Student: How does a helical binder cover a patch of beta strands where greasy side chains lie among charged and polar ones?

Tutor: That is the problem posed by this archaeal cupin type-2 domain-containing protein. All structures and outcomes here are computed predictions, with nothing measured.

Student: The target is: MRKVKPSKLKWQDTGHGYSRKVLMLVNNSVKKTCKVQFVSILPNTTVITHYHKGQSELEYVLTGSGTVRSGKQIIRLRPGTMFIVEPDERHEVKSGRKGLLLFVTKANYSDDTEWLE

The starting binder is: SDDEEVLEKFAFMMMVLLDMYSAFRNDPKVQKILEKQARSLIKKVREFLEDGDESKIKKQLKSTKKVLQKIAKKYFGKGSASELLFPFFLFN

Here is the predicted structure of the unmutated complex.
């Protein structure tokens, strides 16, 4: 078994203002998929409102600043901020001047993203 | 165990934590406990990714499992909640 080193993994552009570096994708025999990744959002960028069917997320801010909005709720993002996106919860992320680097865990991962705009 | 097994166990523990966040969304005491466990797991997995030493993350995974089991027993002592958590840990 090989040691996982993040510096050897490649960033993959999503075309939506952010890139991802996938550390682990696990398929459980009971149909649960979990994805662990770094996410990098360019400075002054809006990842427009979207949601994922049945997927929940825990996101942890490593560096940078911004906001995340879900309906009327706004959370300010700074290093150490942790937030949870519930299944089917619509959310929008805006990065500040330093962009955002996030550590993201997705439970019941779905390749289906529904973009709203 | 190897690096892939550690990351797999971490991923499944985070899924259990997310399920418990939802189940206890209206209990701020439990929410704080879950947050502390998540932050500790993330810190330890980041350290593991940096230096390759699996001992601290393995210890944290065991500690978090015990905390979640205590919560399940306290709130569902005869109930299905503790049964839902145990199979999840056993298959990771």
């Amino acid at each position: 078994m090989r040691k996982v080193k993040p510096s050897k993994l490649k960033w993959q552009d999503t075309g939506h203002g952010y890139s991802r570096k996938v550390l682990m994708l696990v398929n459980n025999s009971v149909k649960k998929t979990c994805k662990v990744q770094f996410v990098s959002i360019l400075p002054n960028t809006t990842v427009i409102t979207h949601y994922h069917k049945g997927q929940s997320e825990l996101e942890y801010v490593l560096t940078g600043s911004g906001t995340v909005r879900s309906g009327k709720q706004i959370i300010r993002l700074r290093p150490g901020t942790m937030f949870i996106v519930e299944p089917d919860e619509r959310h929008e992320v805006k990065s500040g001047r330093k962009g955002l680097l996030l550590f993201v865990t997705k439970a019941n991962y779905s390749d289906d993203t529904e973009w709203l705009e | 165990s190897d690096d892939e097994e550690v990351l797999e166990k971490f991923a499944f523990m985070m899924m259990v934590l997310l399920d418990m966040y939802s189940a206890f969304r209206n209990d701020p005491k439990v929410q704080k406990i879950l947050e502390k466990q998540a932050r500790s797991l993330i810190k330890k997995v980041r350290e593991f990714l940096e230096d390759g030493d699996e001992s601290k993350i393995k210890k944290q995974l065991k500690s978090t499992k015990k905390v979640l089991q205590k919560i399940a027993k306290k709130y569902f002592g005869k109930g299905s909640a503790s049964e839902l958590l145990f199979p999840f840990f056993l298959f990771n």

What comes of changing binder Glu8 to Asp and Arg39 to Met?

Tutor: The design is predicted to bind far worse, with no reliable placement. Originally Glu8, in helix 1, touches target Val26, while Arg39, in helix 2, hydrogen bonds to the backbone of target Gly80. Methionine's side chain cannot make that bond, which may contribute.

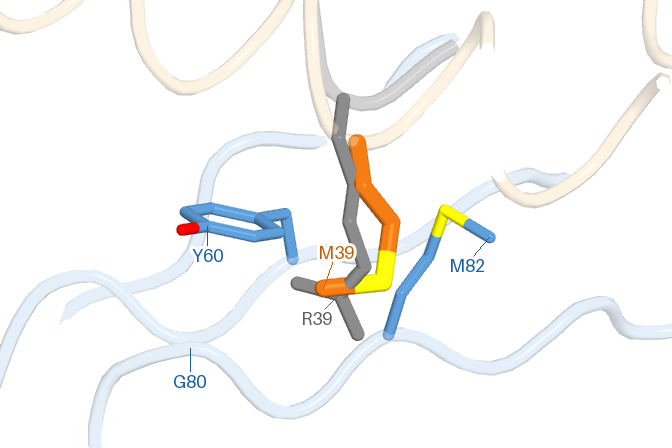
Arg39 to Met near target Tyr60, Gly80 and Met82, with the old side chain gray, the new orange and target residues blue. In every panel, a dashed line is a polar contact in that particular model; the text counts only contacts that most of the models share.

Student: And Phe10 to Leu, Met14 to Gln, Leu18 to Asn and Glu35 to Met?

Tutor: Predicted binding is far worse, and the pose is uncertain. At the start, the first three cover target Phe103, Leu58 and Ile84, so smaller or more polar replacements probably suit that greasy surface poorly.

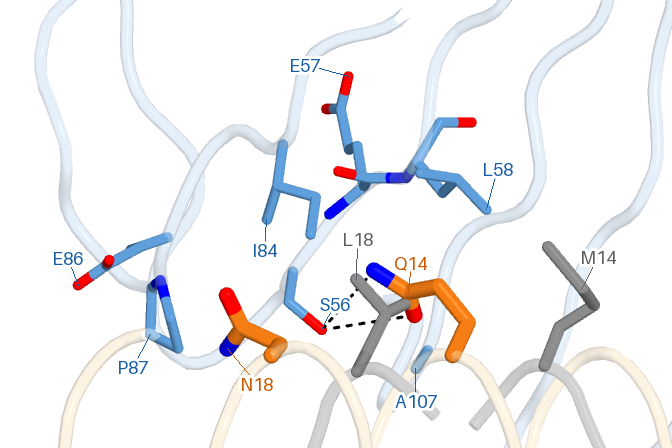
Leu18 to Asn and Met14 to Gln near target Leu58 and Ile84.

Student: What about Asp3 to Leu, Glu8 to Ser, Ala11 to Val and Arg25 to Ala?

Tutor: This too is predicted to bind far worse. No dependable pose shows why, but the new side chains cannot reproduce Asp3's hydrogen bonding to the target backbone or Arg25's salt bridge to target Glu86. Valine might also crowd target Cys34.

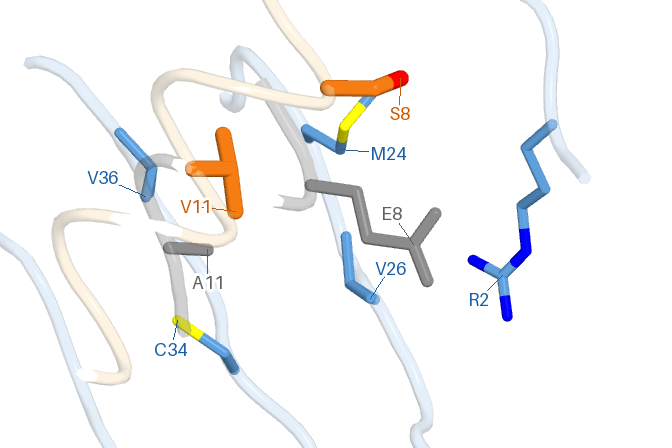
Ala11 to Val and Glu8 to Ser near target Val26 and Cys34.

Student: Leu18 to Ala, Glu35 to Tyr, Arg39 to Gln and Asp51 to Ala?

Tutor: Far worse in the prediction, with no settled arrangement, so the start remains the running best. Alanine probably cannot fill Leu18's place against target Leu58 and Ile84, though any of the edits could contribute.

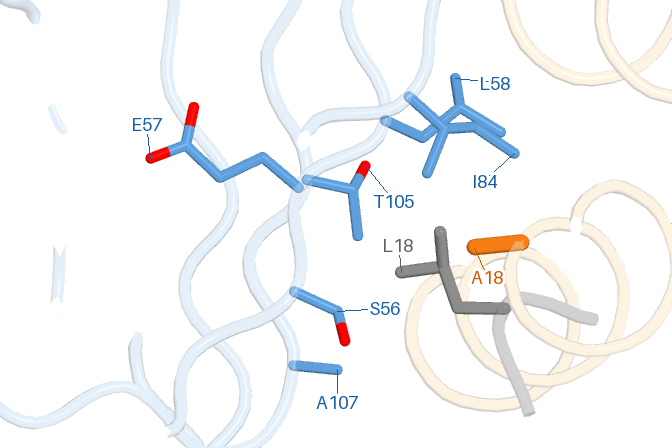
Leu18 to Ala near target Leu58 and Ile84.

Student: How about Tyr21 to Phe, Arg25 to Lys, Val45 to Phe and Asp51 to Thr?

Tutor: That design is predicted to bind better and becomes the running best. Val45 only grazes target Phe103, whereas Phe45 rests against it and target Met24. Phe21 keeps target Ile84, and Lys25, in a loop, loses the salt bridge. Added nonpolar packing plausibly outweighs that loss.

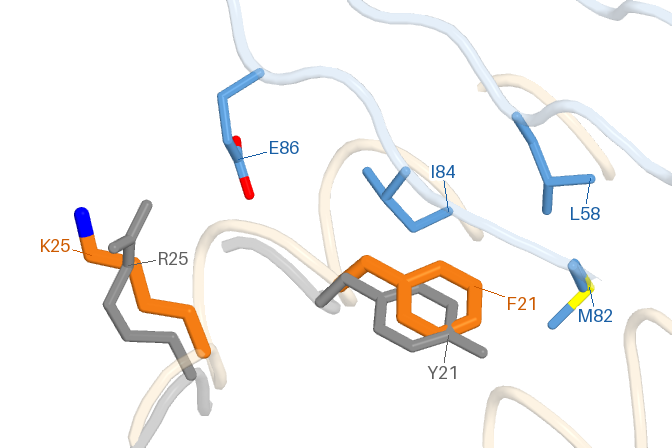
Tyr21 to Phe and Arg25 to Lys near target Ile84 and Glu86.

Student: From there, Met14 to Ser, Leu18 to Glu, Phe45 to Leu and Glu50 to Pro?

Tutor: Binding is expected to be far worse, and no trustworthy pose emerges. Two packing side chains shrink, a charge replaces the leucine facing target Leu58, and proline may disrupt helix 2.

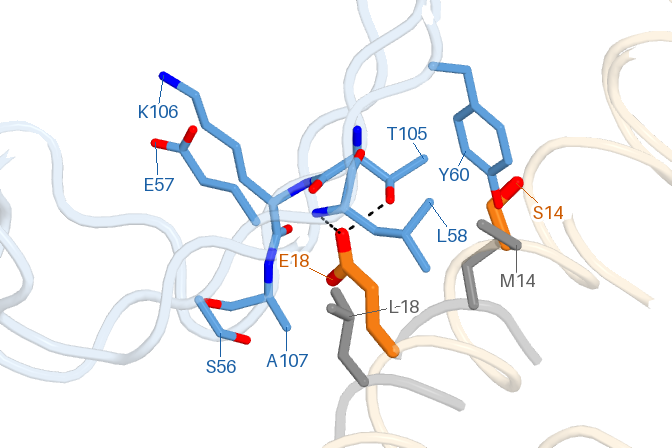
Leu18 to Glu and Met14 to Ser near target Leu58 and Thr105.

Student: Leu7 to Lys with Glu35 to Ala?

Tutor: The pair is predicted to bind better, and both carry forward. Lys7 keeps target Met24 but loses Val4, and Ala35 nearly leaves target Met82. Those losses don't explain the gain. New packing elsewhere might, including binder Phe21 against target Leu58 and binder Leu49 against target Leu23.

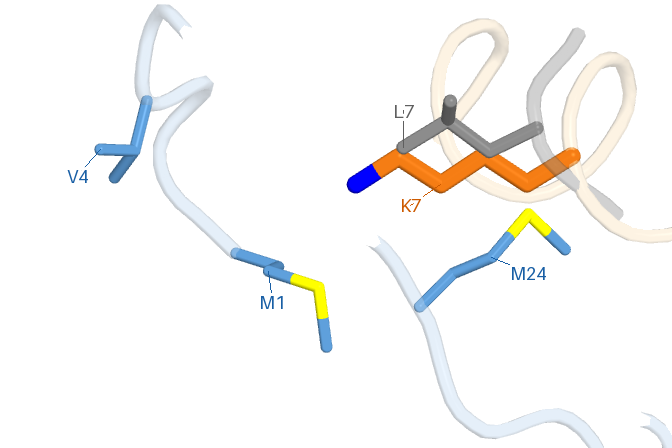
Leu7 to Lys near target Val4 and Met24.

Student: Met20 to Leu, with Ala35 back to Glu?

Tutor: Predicted binding is about the same, so neither is kept. Position 20 has no lasting target contact either way, and Glu35 regains target Met82 without evident benefit.

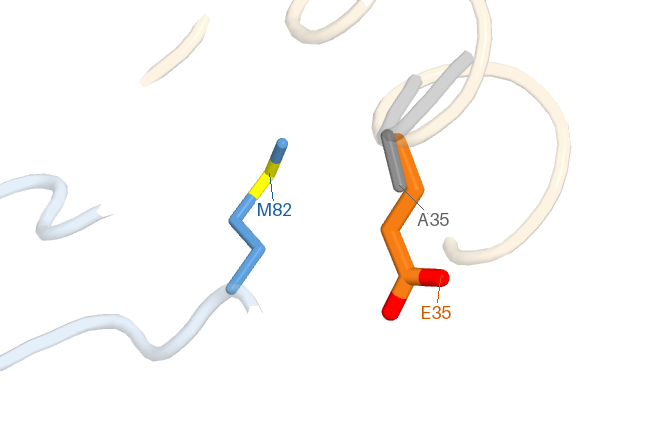
Ala35 to Glu near target Met82.

Student: What do Phe21 to Leu and Arg46 to Glu do?

Tutor: They make predicted binding far worse. Leu21 holds target Ile84 but loses Leu58, while Glu46 gives up target Phe103 and only brushes Leu62. Both helices seem to cover less of the nonpolar patch.

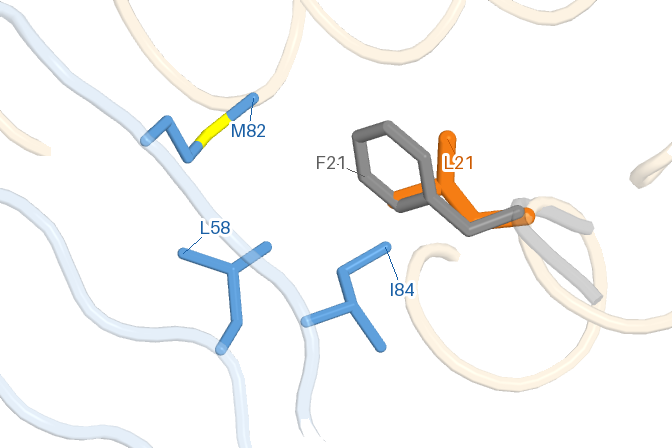
Phe21 to Leu near target Leu58 and Ile84.

Student: And Ala11 to Gly with Arg46 to Leu?

Tutor: This is predicted to bind better, making it the running best. Leu46 keeps target Phe103 and trades Leu62 for Phe38, while Gly11 loses most of alanine's contact with target Val26 and Cys34. Leucine plausibly suits those aromatic rings, but neither edit is tested alone.

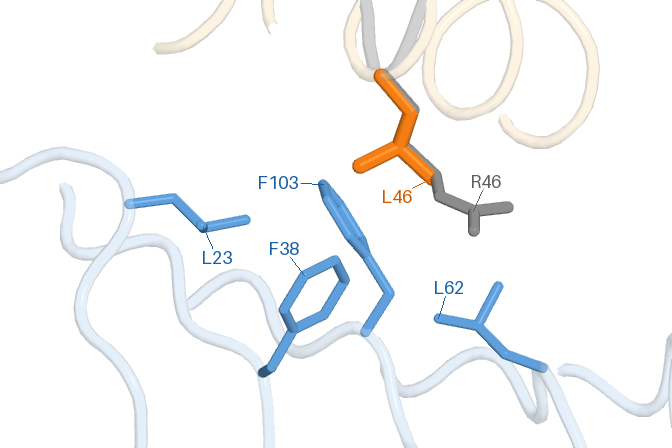
Arg46 to Leu near target Phe38, Leu62 and Phe103.

Student: Leu18 to Asp and Arg39 to Lys?

Tutor: The design is predicted to bind far worse. Asp18 hydrogen bonds to target Ser56, and Lys39 to the backbone of target Gly80, but leucine's packing against target Leu58 and Ile84 disappears. New hydrogen bonds apparently don't make up for it.

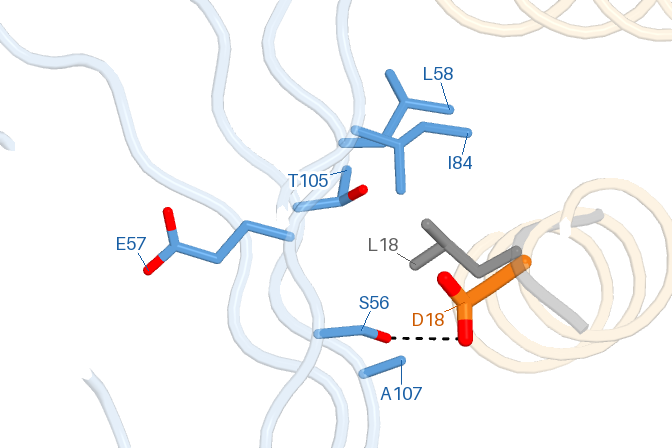
Leu18 to Asp near target Ser56, Leu58 and Ile84.

Student: What of Phe10 to Glu and Phe21 to His?

Tutor: Modelled binding is again far worse. Glu10 lets go of target Phe103, and His21 loses target Leu58 while hydrogen bonding to Glu86. The likely cost is giving up nonpolar rings over nonpolar surface.

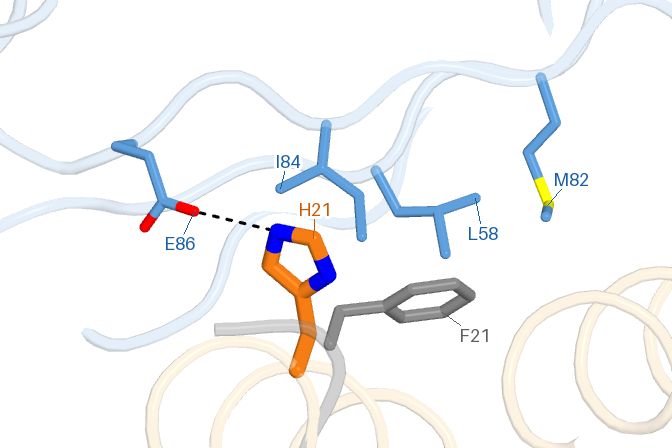
Phe21 to His near target Leu58, Ile84 and Glu86.

Student: Arg39 to Met with Leu46 to Ala?

Tutor: The prediction is far worse binding. Met39 keeps target Tyr60 and adds Met82, but Ala46 no longer reaches target Phe38 or Phe103. That gap is a plausible cause, although losing arginine may matter too.

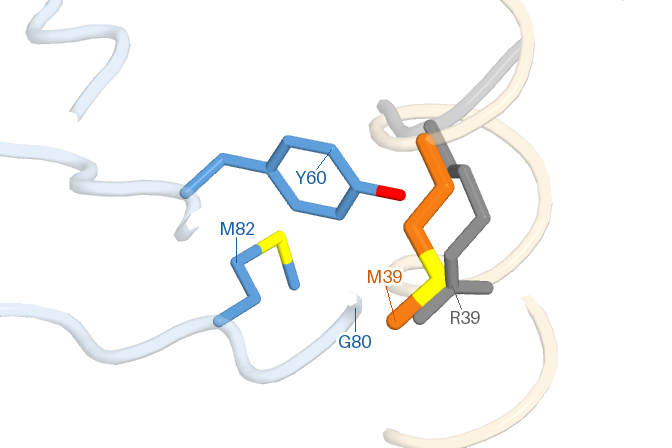
Arg39 to Met near target Tyr60 and Met82.

Student: Gly11 back to Ala, plus Phe21 to Arg?

Tutor: Together they are predicted to bind far worse. Ala11 recovers target Val26 and Cys34, while Arg21 keeps target Ile84 but loses Leu58. Since earlier running bests carry Ala11, suspicion falls on the charged arginine.

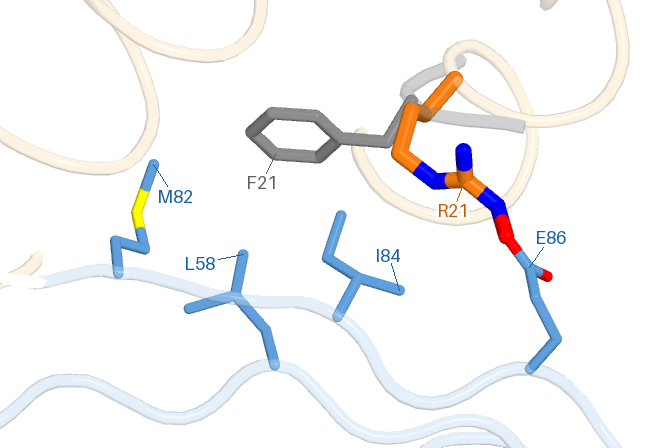
Phe21 to Arg near target Leu58 and Ile84.

Student: How do Ala35 to Glu and Pro87 to Ile fare?

Tutor: Predicted binding hardly changes, and the running best stays. Glu35 again meets target Met82, while position 87, in helix 4, loses a faint touch on target Val30. Both contacts look peripheral.

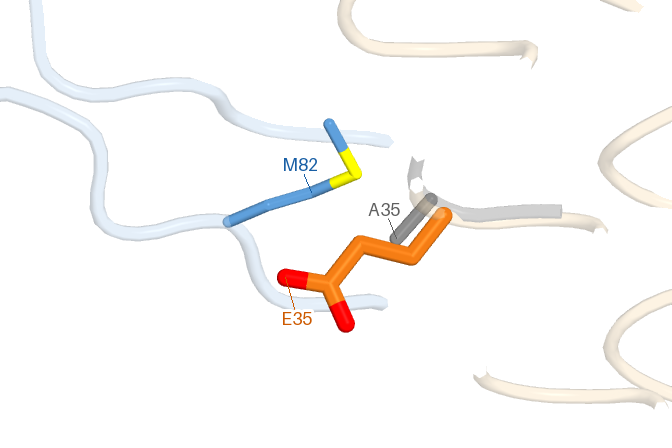
Ala35 to Glu beside target Met82.

Student: Glu50 to Val and Phe91 to Tyr?

Tutor: This design is predicted to bind worse. Tyr91 settles against target Ser29, but Val50 loses target Pro6. Binder Phe45 and Leu49 also lose target Met24 and Leu23 respectively, suggesting that this end of helix 2 loosens.

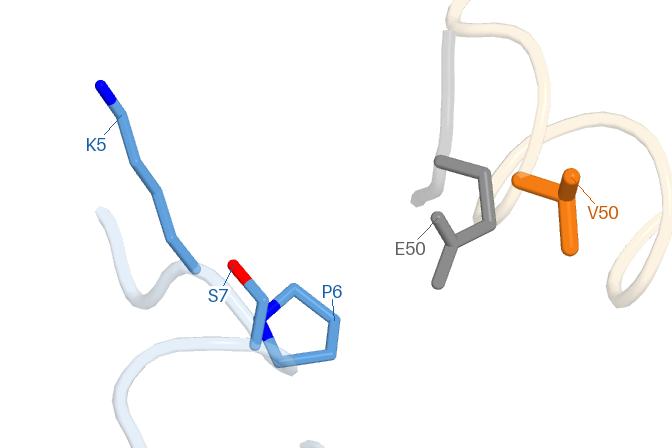
Glu50 to Val near target Pro6.

Student: Phe12 to Tyr and Leu18 to Phe?

Tutor: Far worse binding is predicted. Tyr12 keeps target Asn28 but loses Val30. Phe18 adds target Ser56, Thr105 and Ala107 yet loses Ile84, so the ring may fit awkwardly despite touching more.

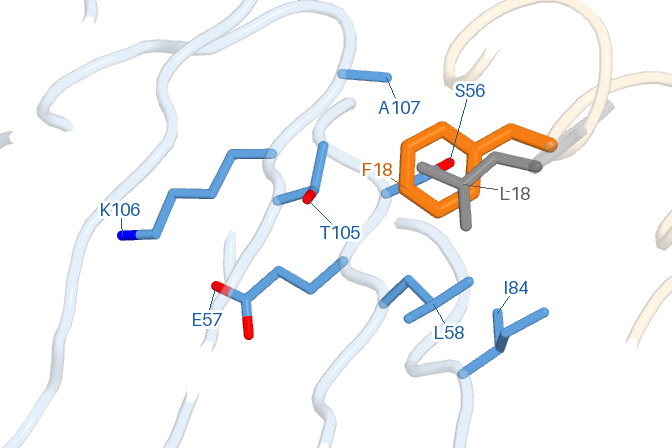
Leu18 to Phe near target Ser56, Ile84 and Ala107.

Student: And Leu18 to Ile with Phe91 to Tyr?

Tutor: It is predicted to bind better, and both edits are kept. Ile18 retains target Leu58 and Ile84 and exchanges Glu57 for Thr105, while binder Phe21 gains target Met82. Tyr91 makes no stable target contact, so isoleucine's shape is the likelier explanation, though unproven.

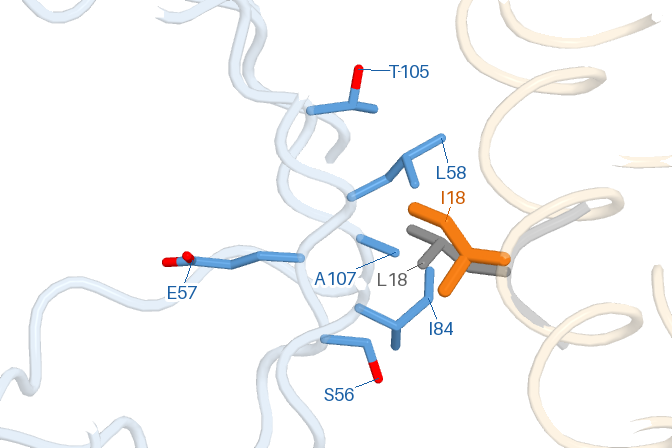
Leu18 to Ile near target Leu58, Ile84 and Thr105.

Student: Ile18 to Trp and Ile42 to Leu?

Tutor: Expected binding is far worse, with no convincing placement. Tryptophan may be too bulky for isoleucine's spot, and leucine may alter position 42's fit against target Tyr60 and Phe103.

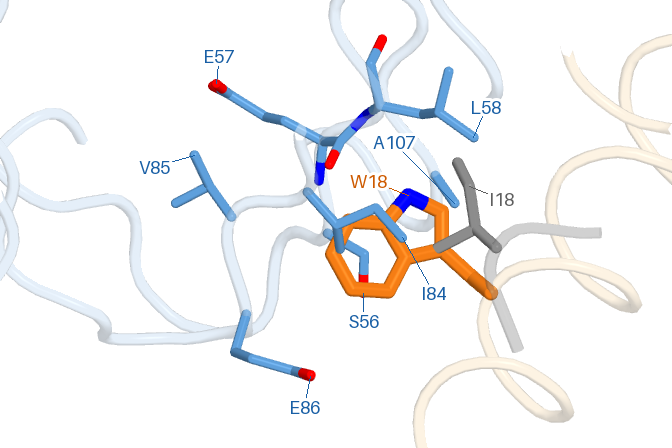
Ile18 to Trp near target Leu58 and Ile84.

Student: Which design is best overall?

Tutor: The one carrying Lys7, Gly11, Ile18, Phe21, Lys25, Ala35, Phe45, Leu46, Thr51 and Tyr91. It is predicted to bind far better than the start, with a confidently modelled interface.

Its sequence is: SDDEEVKEKFGFMMMVLIDMFSAFKNDPKVQKILAKQARSLIKKFLEFLETGDESKIKKQLKSTKKVLQKIAKKYFGKGSASELLFPFFLYN

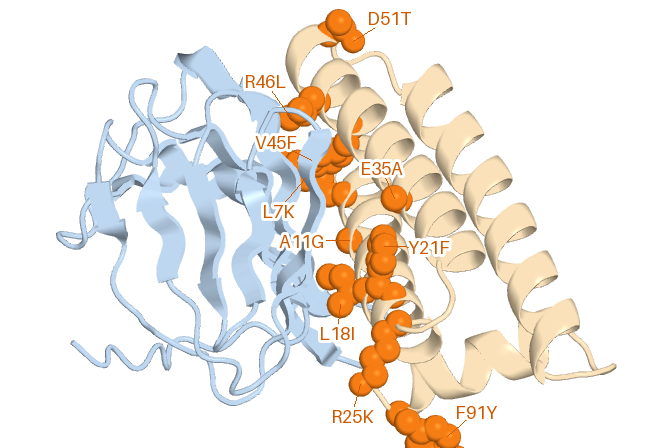
The final complex, with the target pale blue, the binder pale orange and side chains that differ from the start as orange spheres.

Student: So what does this target want from a binder?

Tutor: The predictions favor well-fitted nonpolar side chains from two helices across its strands, though combined edits leave each position's role an inference. On helix 1, they favor a medium branched residue at 18, such as isoleucine, and phenylalanine at 21, both over target Leu58 and Ile84. Binder Phe10 covers target Phe103, and binder Met14 meets target Thr105.

On helix 2, they favor Ile42, Phe45 and Leu46 around target Phe103, flanked by binder Arg39 on target Tyr60 and binder Glu50 on target Pro6. Position 35 accepts alanine or glutamate.

They disfavor polar, tiny or aromatic residues at 18, leucine, histidine or arginine at 21, and alanine or glutamate at 46. Above all, they argue against trading central nonpolar packing for a new hydrogen bond.